User: The target is an excisionase family protein from Microcystis: MEQLTATDWKTTKQIAENLGISRYKVLEWIRSGVFQSGVHYRNISFDKNRPTYRFDLEKINQLFEG
The starting antibody Fv, numbered sequentially along each chain: VH: QVQLQESGPGLVKPSETLSLTCTVSGGSISGGNGLWGWIRQPPGKGLEWIGSILYGRNLFYNPSLKSRVTISVDTSKNQFSLKMNSMTAADTAVYYCARRVLRLNRRVPGTLYFYFRYWGQGTLVTVSS VL: QSALTQPPSVSGAPGQRVAISCTGSSANIGAYSPVHWYQQLPRTAPKLLIYGNDKRPSGVPDRFSGSQSGTSASLVITGLQPEDEADYFCQSYDINLKAEVFGTGTKVTVL

In silico complex, binder last:
Amino acid sequence: MEQLTATDWKTTKQIAENLGISRYKVLEWIRSGVFQSGVHYRNISFDKNRPTYRFDLEKINQLFEG
Amino acid sequence: QVQLQESGPGLVKPSETLSLTCTVSGGSISGGNGLWGWIRQPPGKGLEWIGSILYGRNLFYNPSLKSRVTISVDTSKNQFSLKMNSMTAADTAVYYCARRVLRLNRRVPGTLYFYFRYWGQGTLVTVSS
Amino acid sequence: QSALTQPPSVSGAPGQRVAISCTGSSANIGAYSPVHWYQQLPRTAPKLLIYGNDKRPSGVPDRFSGSQSGTSASLVITGLQPEDEADYFCQSYDINLKAEVFGTGTKVTVL
């Protein structure tokens, strides 16, 4: 848990707010592959029918800033 | 710096399938914020976008060509490829591979835009009997 | 029927200013799709000059500049040099065609 606080992990809602988009669009970018698992986000849920996503804002900013 | 090079046959018979490969050097095909794509240019004419791929998935492709086009990635060879079925004389063109870069469109929230940052040298493909 | 229309040619003497228009529609430039510009020297691949309407990638001289207004965009070359003789293409995204579209191309001739 303490190592995770060094990476400022964001929820879907927090990423949506940060980017100025809907949560639905965030999920769409996961589904389409714009966000890459293990780079921009991870699924912390063991239930494959109920994903819980956490996002790395720094990696997402790098994605869009080049 | 990233460099791209197309390879494949220069002559294709009508109705056959074109198969081209782009070899990437100076960077990893699976890294960064780039997409990989194909563009073509009939001799003496303008440019036409064919499609793009990220990490082995087709993200965006030209709807006018969608039914004939497959783009794939081989990360072990640092290559991506174009397969285009049912070639006709109208498909004669120089084919370019390119690295695309994506950006967030801040003027239209929830949208992205792309441009072609690095281009290969191009390879002429002639479709002839 | 090209989605982005450019003049077929423009010309200027060395040191002069030339401008290349890219005329689009409400489906592309007018929908806030950014415009990008490419230079294609004879018998070579296109090279990126301007992205995001007005941004220059590293290595592009500052005599190249871009702008966008309404449904149109412009590439301006100041201090025209003989090596600028090339074809120039604009590019944007068209929301109706659901495709990246390129302009018809402009040949710049240095007199």
């Amino acid at each position: 848990m303490e190592q995770l606080t060094a990476t400022d992990w964001k929820t879907t809602k927090q990423i949506a707010e940060n980017l100025g988009i809907s949560r639905y669009k965030v999920l769409e970018w996961i589904r389409s592959g714009v966000f890459q698992s293990g780079v921009h986000y991870r699924n912390i849920s063991f239930d494959k029918n109920r994903p819980t996503y956490r996002f790395d804002l720094e990696k997402i900013n790098q994605l869009f800033e080049g | 710096q990233v460099q791209l090079q197309e390879s494949g046959p220069g002559l294709v018979k009508p109705s056959e399938t074109l198969s081209l490969t782009c070899t990437v050097s100076g960077g990893s095909i699976s890294g960064g914020n780039g997409l990989w794509g194909w563009i073509r240019q009939p001799p003496g004419k303008g440019l036409e976008w064919i499609g793009s791929i990220l990490y082995g998935r087709n993200l965006f492709y030209n709807p006018s060509l969608k039914s004939r086009v497959t783009i794939s990635v081989d990360t072990s060879k640092n290559q991506f490829s174009l397969k285009m079925n049912s070639m006709t004389a109208a498909d004669t063109a120089v084919y370019y591979c390119a690295r695309r870069v994506l950006r967030l469109n801040r003027r239209v929230p929830g949208t992205l835009y792309f441009y072609f940052r690095y281009w290969g040298q191009g390879t002429l493909v002639t479709v002839s009997s | 029927q090209s989605a982005l229309t450019q003049p077929p040619s423009v010309s200027g003497a060395p040191g002069q200013r030339v401008a290349i228009s890219c005329t689009g529609s409400s489906a592309n430039i007018g929908a806030y799709s950014p415009v990008h510009w490419y230079q294609q020297l004879p018998r070579t691949a296109p090279k990126l000059l301007i992205y995001g309407n007005d941004k220059r990638p590293s290595g592009v001289p500052d005599r190249f500049s871009g702008s966008q207004s309404g449904t149109s965009a412009s590439l301006v070359i100041t201090g025209l040099q003989p090596e600028d003789e090339a074809d120039y293409f604009c590019q944007s995204y068209d929301i109706n065609l659901k495709a990246e579209v390129f302009g018809t191309g402009t040949k710049v001739t240095v007199l």

Reply: All structures and outcomes here come from computation, not experiment.

User: The first round changes VH tyrosine 55 to histidine, in CDR-H2. The tyrosine rests against target Gln36. What happens?

Reply: The edit is predicted to stabilize the complex, giving us the current lead. Histidine keeps that contact and hydrogen-bonds to the target's Val34 backbone. A compact polar ring probably fits better here.

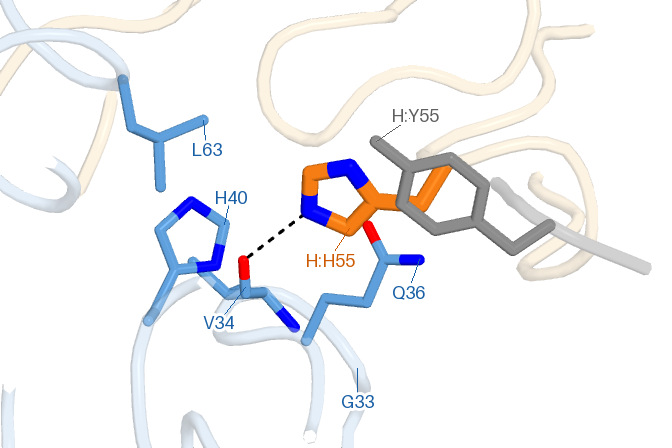
VH tyrosine 55 to histidine near target Val34 and Gln36, with the old side chain gray, the new orange and the target blue. Each close-up shows one of several predicted models, with close polar atoms joined by dashes; the description keeps to bonds found in a majority of the models.

User: What about VH glycine 32 to isoleucine, in CDR-H1? The glycine grazes target Gln36, Val39, His40 and Leu63.

Reply: Predicted stability is essentially unchanged, so glycine stays. Isoleucine meets target Val39, His40, Lys59 and Gln62, but VH Asn58 loses target Gly33, perhaps offsetting that.

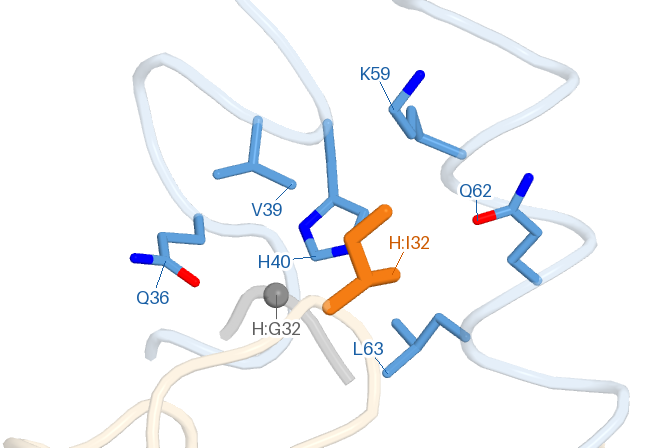
VH glycine 32 to isoleucine near target Val39, His40, Lys59 and Gln62.

User: Next come VH asparagine 58 to leucine and phenylalanine 60 to tyrosine. The asparagine hydrogen-bonds to the target's Ser32 backbone and touches Gly33; the phenylalanine has no stable contact.

Reply: This is a predicted gain, and both carry forward. Leucine covers target Ser32, Gly33 and Val34, while tyrosine brushes Val34. Nonpolar coverage may outweigh the lost hydrogen bond, though neither edit is isolated.

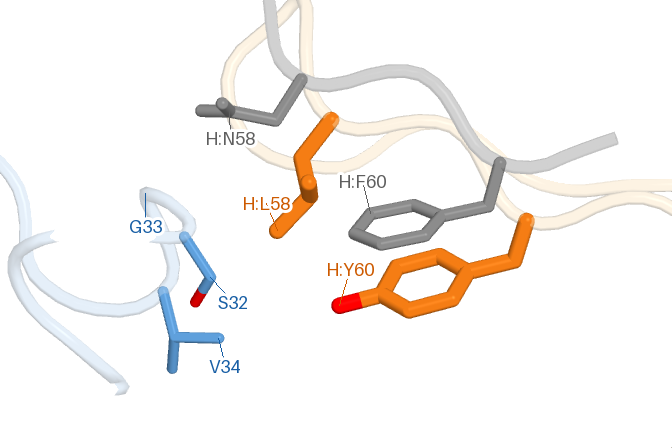
VH asparagine 58 to leucine and phenylalanine 60 to tyrosine beside target Ser32, Gly33 and Val34.

User: And VH leucine 58 to valine with arginine 106 to glutamate? The leucine covers that same stretch; the arginine skims target Leu19.

Reply: The prediction is level, so neither is kept. Valine reaches only target Gly33, and glutamate has no steady partner. VH Leu112 regains contact with target Val34, possibly compensating.

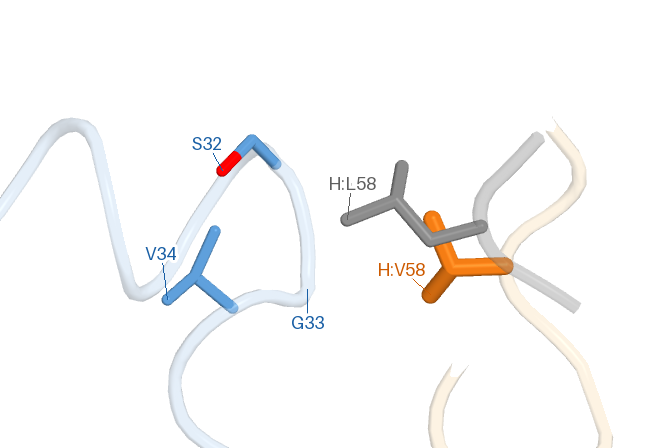
VH leucine 58 to valine beside target Ser32, Gly33 and Val34.

User: Suppose we change VH leucine 54 to arginine, valine 101 to phenylalanine and leucine 104 to histidine. Respectively, they graze target Val34, touch Gly66, and sit against Trp29 and Phe64.

Reply: Together they are predicted to destabilize the complex and are dropped. Arginine hydrogen-bonds to the target's Gly33 backbone, phenylalanine loses contact, and histidine adds target Leu19. VH His55 loses its backbone bond, which may outweigh new bonds elsewhere.

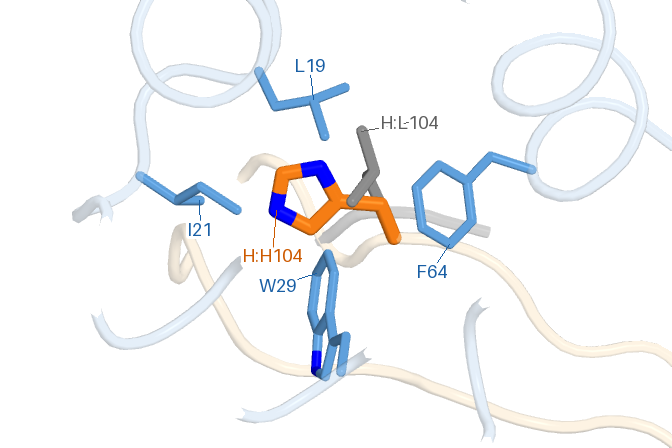
VH leucine 104 to histidine among target Leu19, Trp29 and Phe64.

User: What if we revert VH histidine 55 to tyrosine? In the current lead, histidine hydrogen-bonds to both target Gln36 and the Val34 backbone.

Reply: That brings a predicted loss, so histidine stays. Tyrosine keeps the backbone bond and lies against target Val34, Gln36 and Leu63, but forms no bond to Gln36. Extra bulk apparently cannot replace histidine's polar fit.

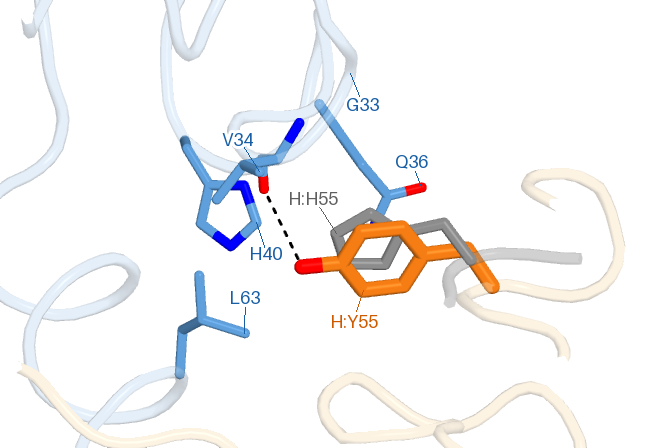
VH histidine 55 to tyrosine near target Val34, Gln36 and Leu63.

User: How about VH isoleucine 29 to valine with glycine 32 to isoleucine? The former has no steady contact; the glycine brushes target His40 and Leu63.

Reply: No real change is predicted, and the current lead stands. Valine stays off the target, while isoleucine meets target Val39 and Lys59. VH Leu58 loses target Ser32, so contacts may again simply be traded.

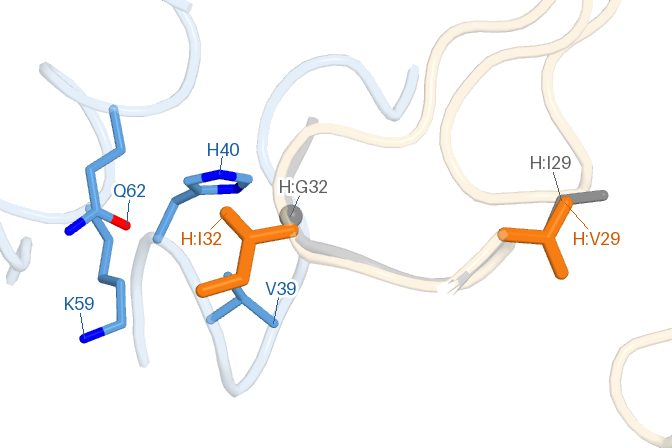
VH glycine 32 to isoleucine and isoleucine 29 to valine, with target Val39 and Lys59.

User: Now take VH leucine 104 to glutamine, in CDR-H3. The leucine leans on target Trp29 and Phe64.

Reply: It is predicted to be neutral and is not adopted. Glutamine keeps target Phe64 and swaps Trp29 for Leu19. Its methylene groups may supply enough nonpolar surface.

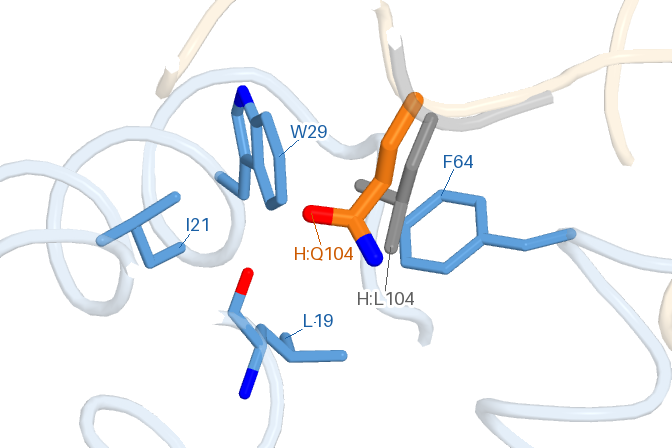
VH leucine 104 to glutamine among target Leu19, Trp29 and Phe64.

User: This round pairs VH glycine 32 to isoleucine with arginine 100 to leucine. The glycine still skims target His40 and Leu63; the arginine has no steady partner.

Reply: The pair is predicted to stabilize the complex and joins the current lead. Isoleucine contacts target Lys59 and Gln62, and VH Leu54 and Leu112 settle against target Val34. Since VH Ile32 was neutral before, the new leucine may help indirectly, perhaps by shaping CDR-H3, as it makes no lasting contact itself.

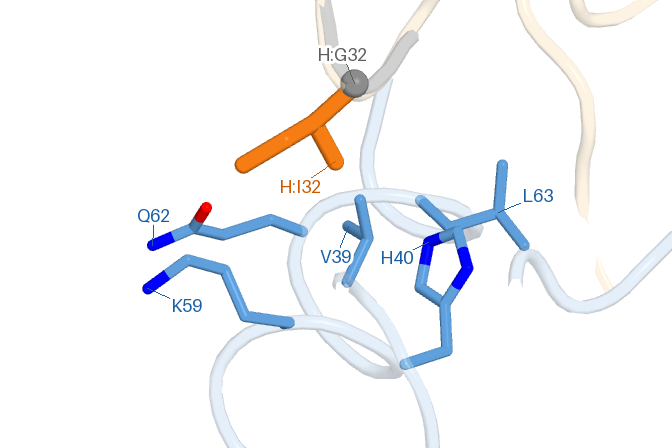
VH glycine 32 to isoleucine near target Lys59 and Gln62.

User: What of VH leucine 35 to phenylalanine, VH valine 101 to serine and VL glutamate 100 to glutamine? Only the valine holds a contact, with target Gly66.

Reply: A predicted gain carries all three forward. Serine only grazes Gly66 and the others remain off the target, so their own contacts do not explain it. VH Asn33 gains a hydrogen bond to target His40 and contact with Leu63, suggesting an indirect effect.

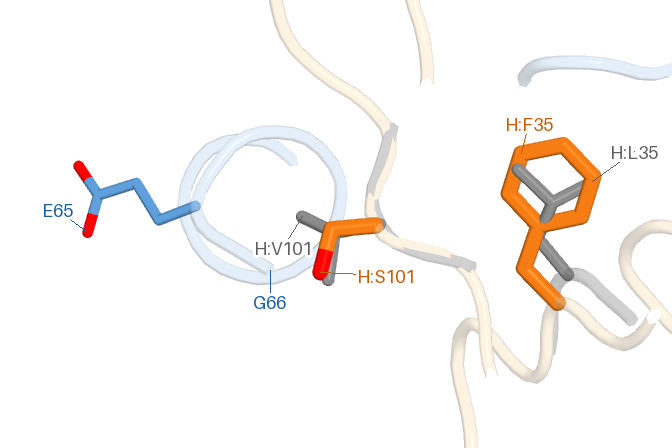
VH valine 101 to serine and leucine 35 to phenylalanine, with target Glu65 and Gly66.

User: Consider VH leucine 58 to glutamine and arginine 103 to glutamine. The leucine covers target Gly33 and Val34; the arginine lies against target Glu65 and hydrogen-bonds to its backbone.

Reply: Predicted stability falls, and both are discarded. VH Gln58 touches only target Ser32, while VH Gln103 bonds to the target's Phe64 backbone. Losing nonpolar cover on Val34, or positive charge near Glu65, could be responsible.

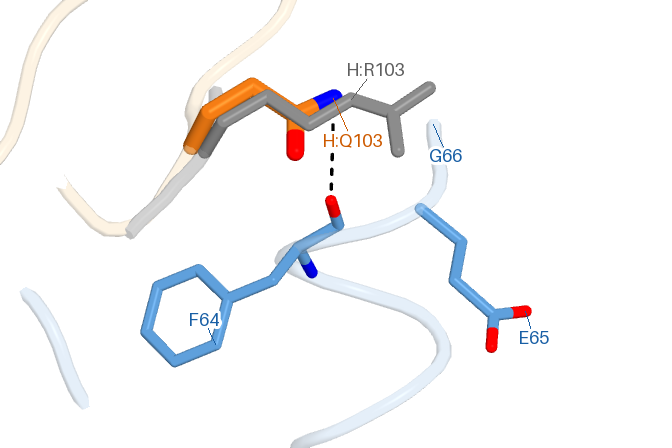
VH arginine 103 to glutamine beside target Phe64, Glu65 and Gly66.

User: And VH arginine 99 to histidine with leucine 104 to glutamine? The arginine has no stable contact; the leucine now touches target Leu19, Trp29 and Phe64.

Reply: The predicted loss is large, so the current lead holds. The binder shifts, neither new residue keeps a contact, and VH Ile32 and Asn33 lose partners. Glutamine was tolerated in an earlier lead, so VH Arg99 may support the loop, or the combination may be at fault.

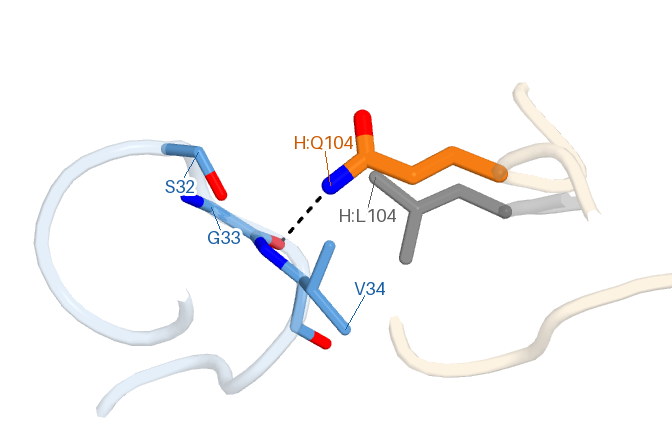
VH leucine 104 to glutamine, with the old binder laid onto the new pose, near target Ser32, Gly33 and Val34.

User: Next are VH histidine 55 to serine and glycine 110 to leucine. The histidine bonds to target Val34 and Gln36; the glycine skims target Ile21, Lys25 and Trp29.

Reply: These are predicted to destabilize the complex sharply and are set aside. Serine merely brushes Gln36, and leucine finds no steady partner. Serine is probably too short for those bonds, though replacing glycine could also strain the loop.

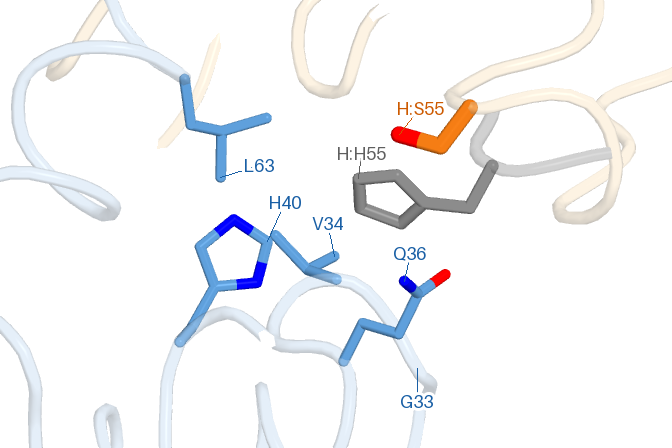
VH histidine 55 to serine near target Val34 and Gln36.

User: What about VH leucine 102 to methionine and leucine 104 to methionine? The first touches target Leu63 and Phe64, the second Leu19, Trp29 and Phe64.

Reply: The result is a predicted loss, so the leucines remain. Both methionines keep those partners, though VH His55 packs less against target Val34. The contacts explain little; flexible methionine may cost more to hold in place.

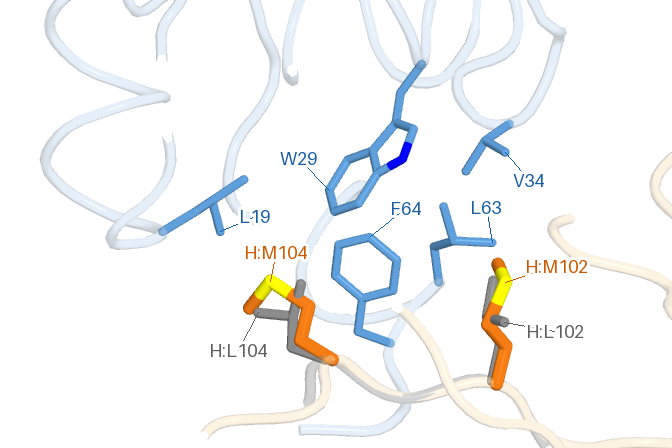
VH leucine 102 to methionine and leucine 104 to methionine near target Leu19, Trp29, Leu63 and Phe64.

User: And VH leucine 54 to tyrosine? The leucine lightly touches target Val34 and Leu63.

Reply: A large loss is predicted, and leucine stays. Tyrosine presses against both and hydrogen-bonds to the Val34 backbone, while VH His55 loses its hold on that residue. As with arginine here, a bigger side chain seems to displace its neighbor.

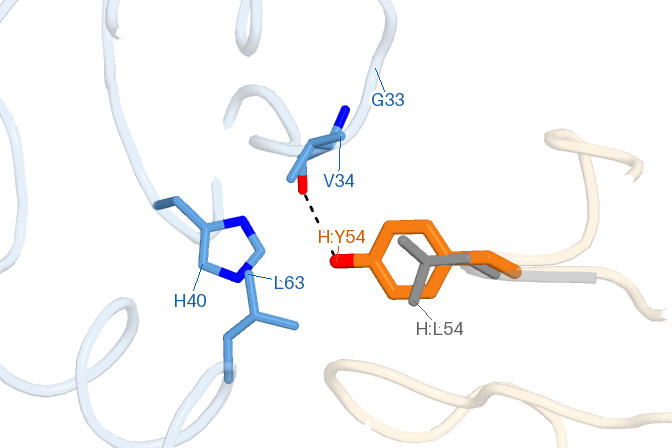
VH leucine 54 to tyrosine near target Val34 and Leu63.

User: Which design comes out best, and what does this target want?

Reply: The current lead, predicted to form a far more stable complex than the start, is: VH: QVQLQESGPGLVKPSETLSLTCTVSGGSISGINGFWGWIRQPPGKGLEWIGSILHGRLLYYNPSLKSRVTISVDTSKNQFSLKMNSMTAADTAVYYCARLSLRLNRRVPGTLYFYFRYWGQGTLVTVSS VL: QSALTQPPSVSGAPGQRVAISCTGSSANIGAYSPVHWYQQLPRTAPKLLIYGNDKRPSGVPDRFSGSQSGTSASLVITGLQPEDEADYFCQSYDINLKAQVFGTGTKVTVL

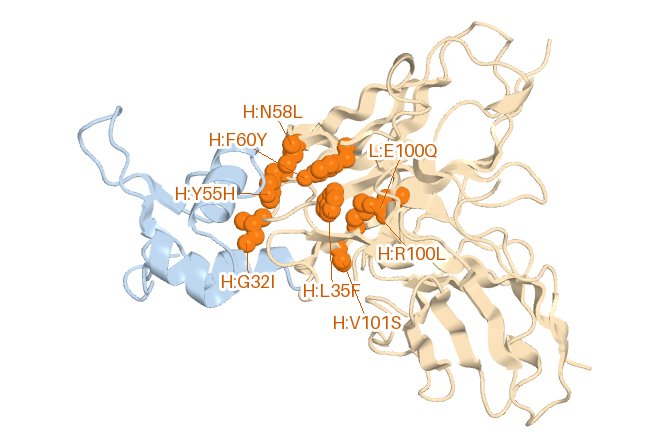
The final complex, target pale blue and binder pale orange, with changed side chains as orange spheres.

The predictions favor VH Leu102, Leu104 and Leu112 over the target's hydrophobic patch of Leu19, Trp29, Val34, Leu63 and Phe64. They also favor VH His55, a compact polar ring bonding to target Gln36 and the Val34 backbone, with nonpolar VH Leu58 over target Gly33 and Val34.

With less certain individual contributions, VH Ile32 meets target Val39 and Lys59, VH Asn33 bonds to target His40, and positively charged VH Arg103 lies against target Glu65.

The predictions argue against enlarging VH Leu54, replacing VH His55, or putting methionines at both VH 102 and 104. VH Arg99 and Gly110 warrant caution, although neither was edited alone. Above all, they disfavor new contacts that cost the histidine its hydrogen bonds.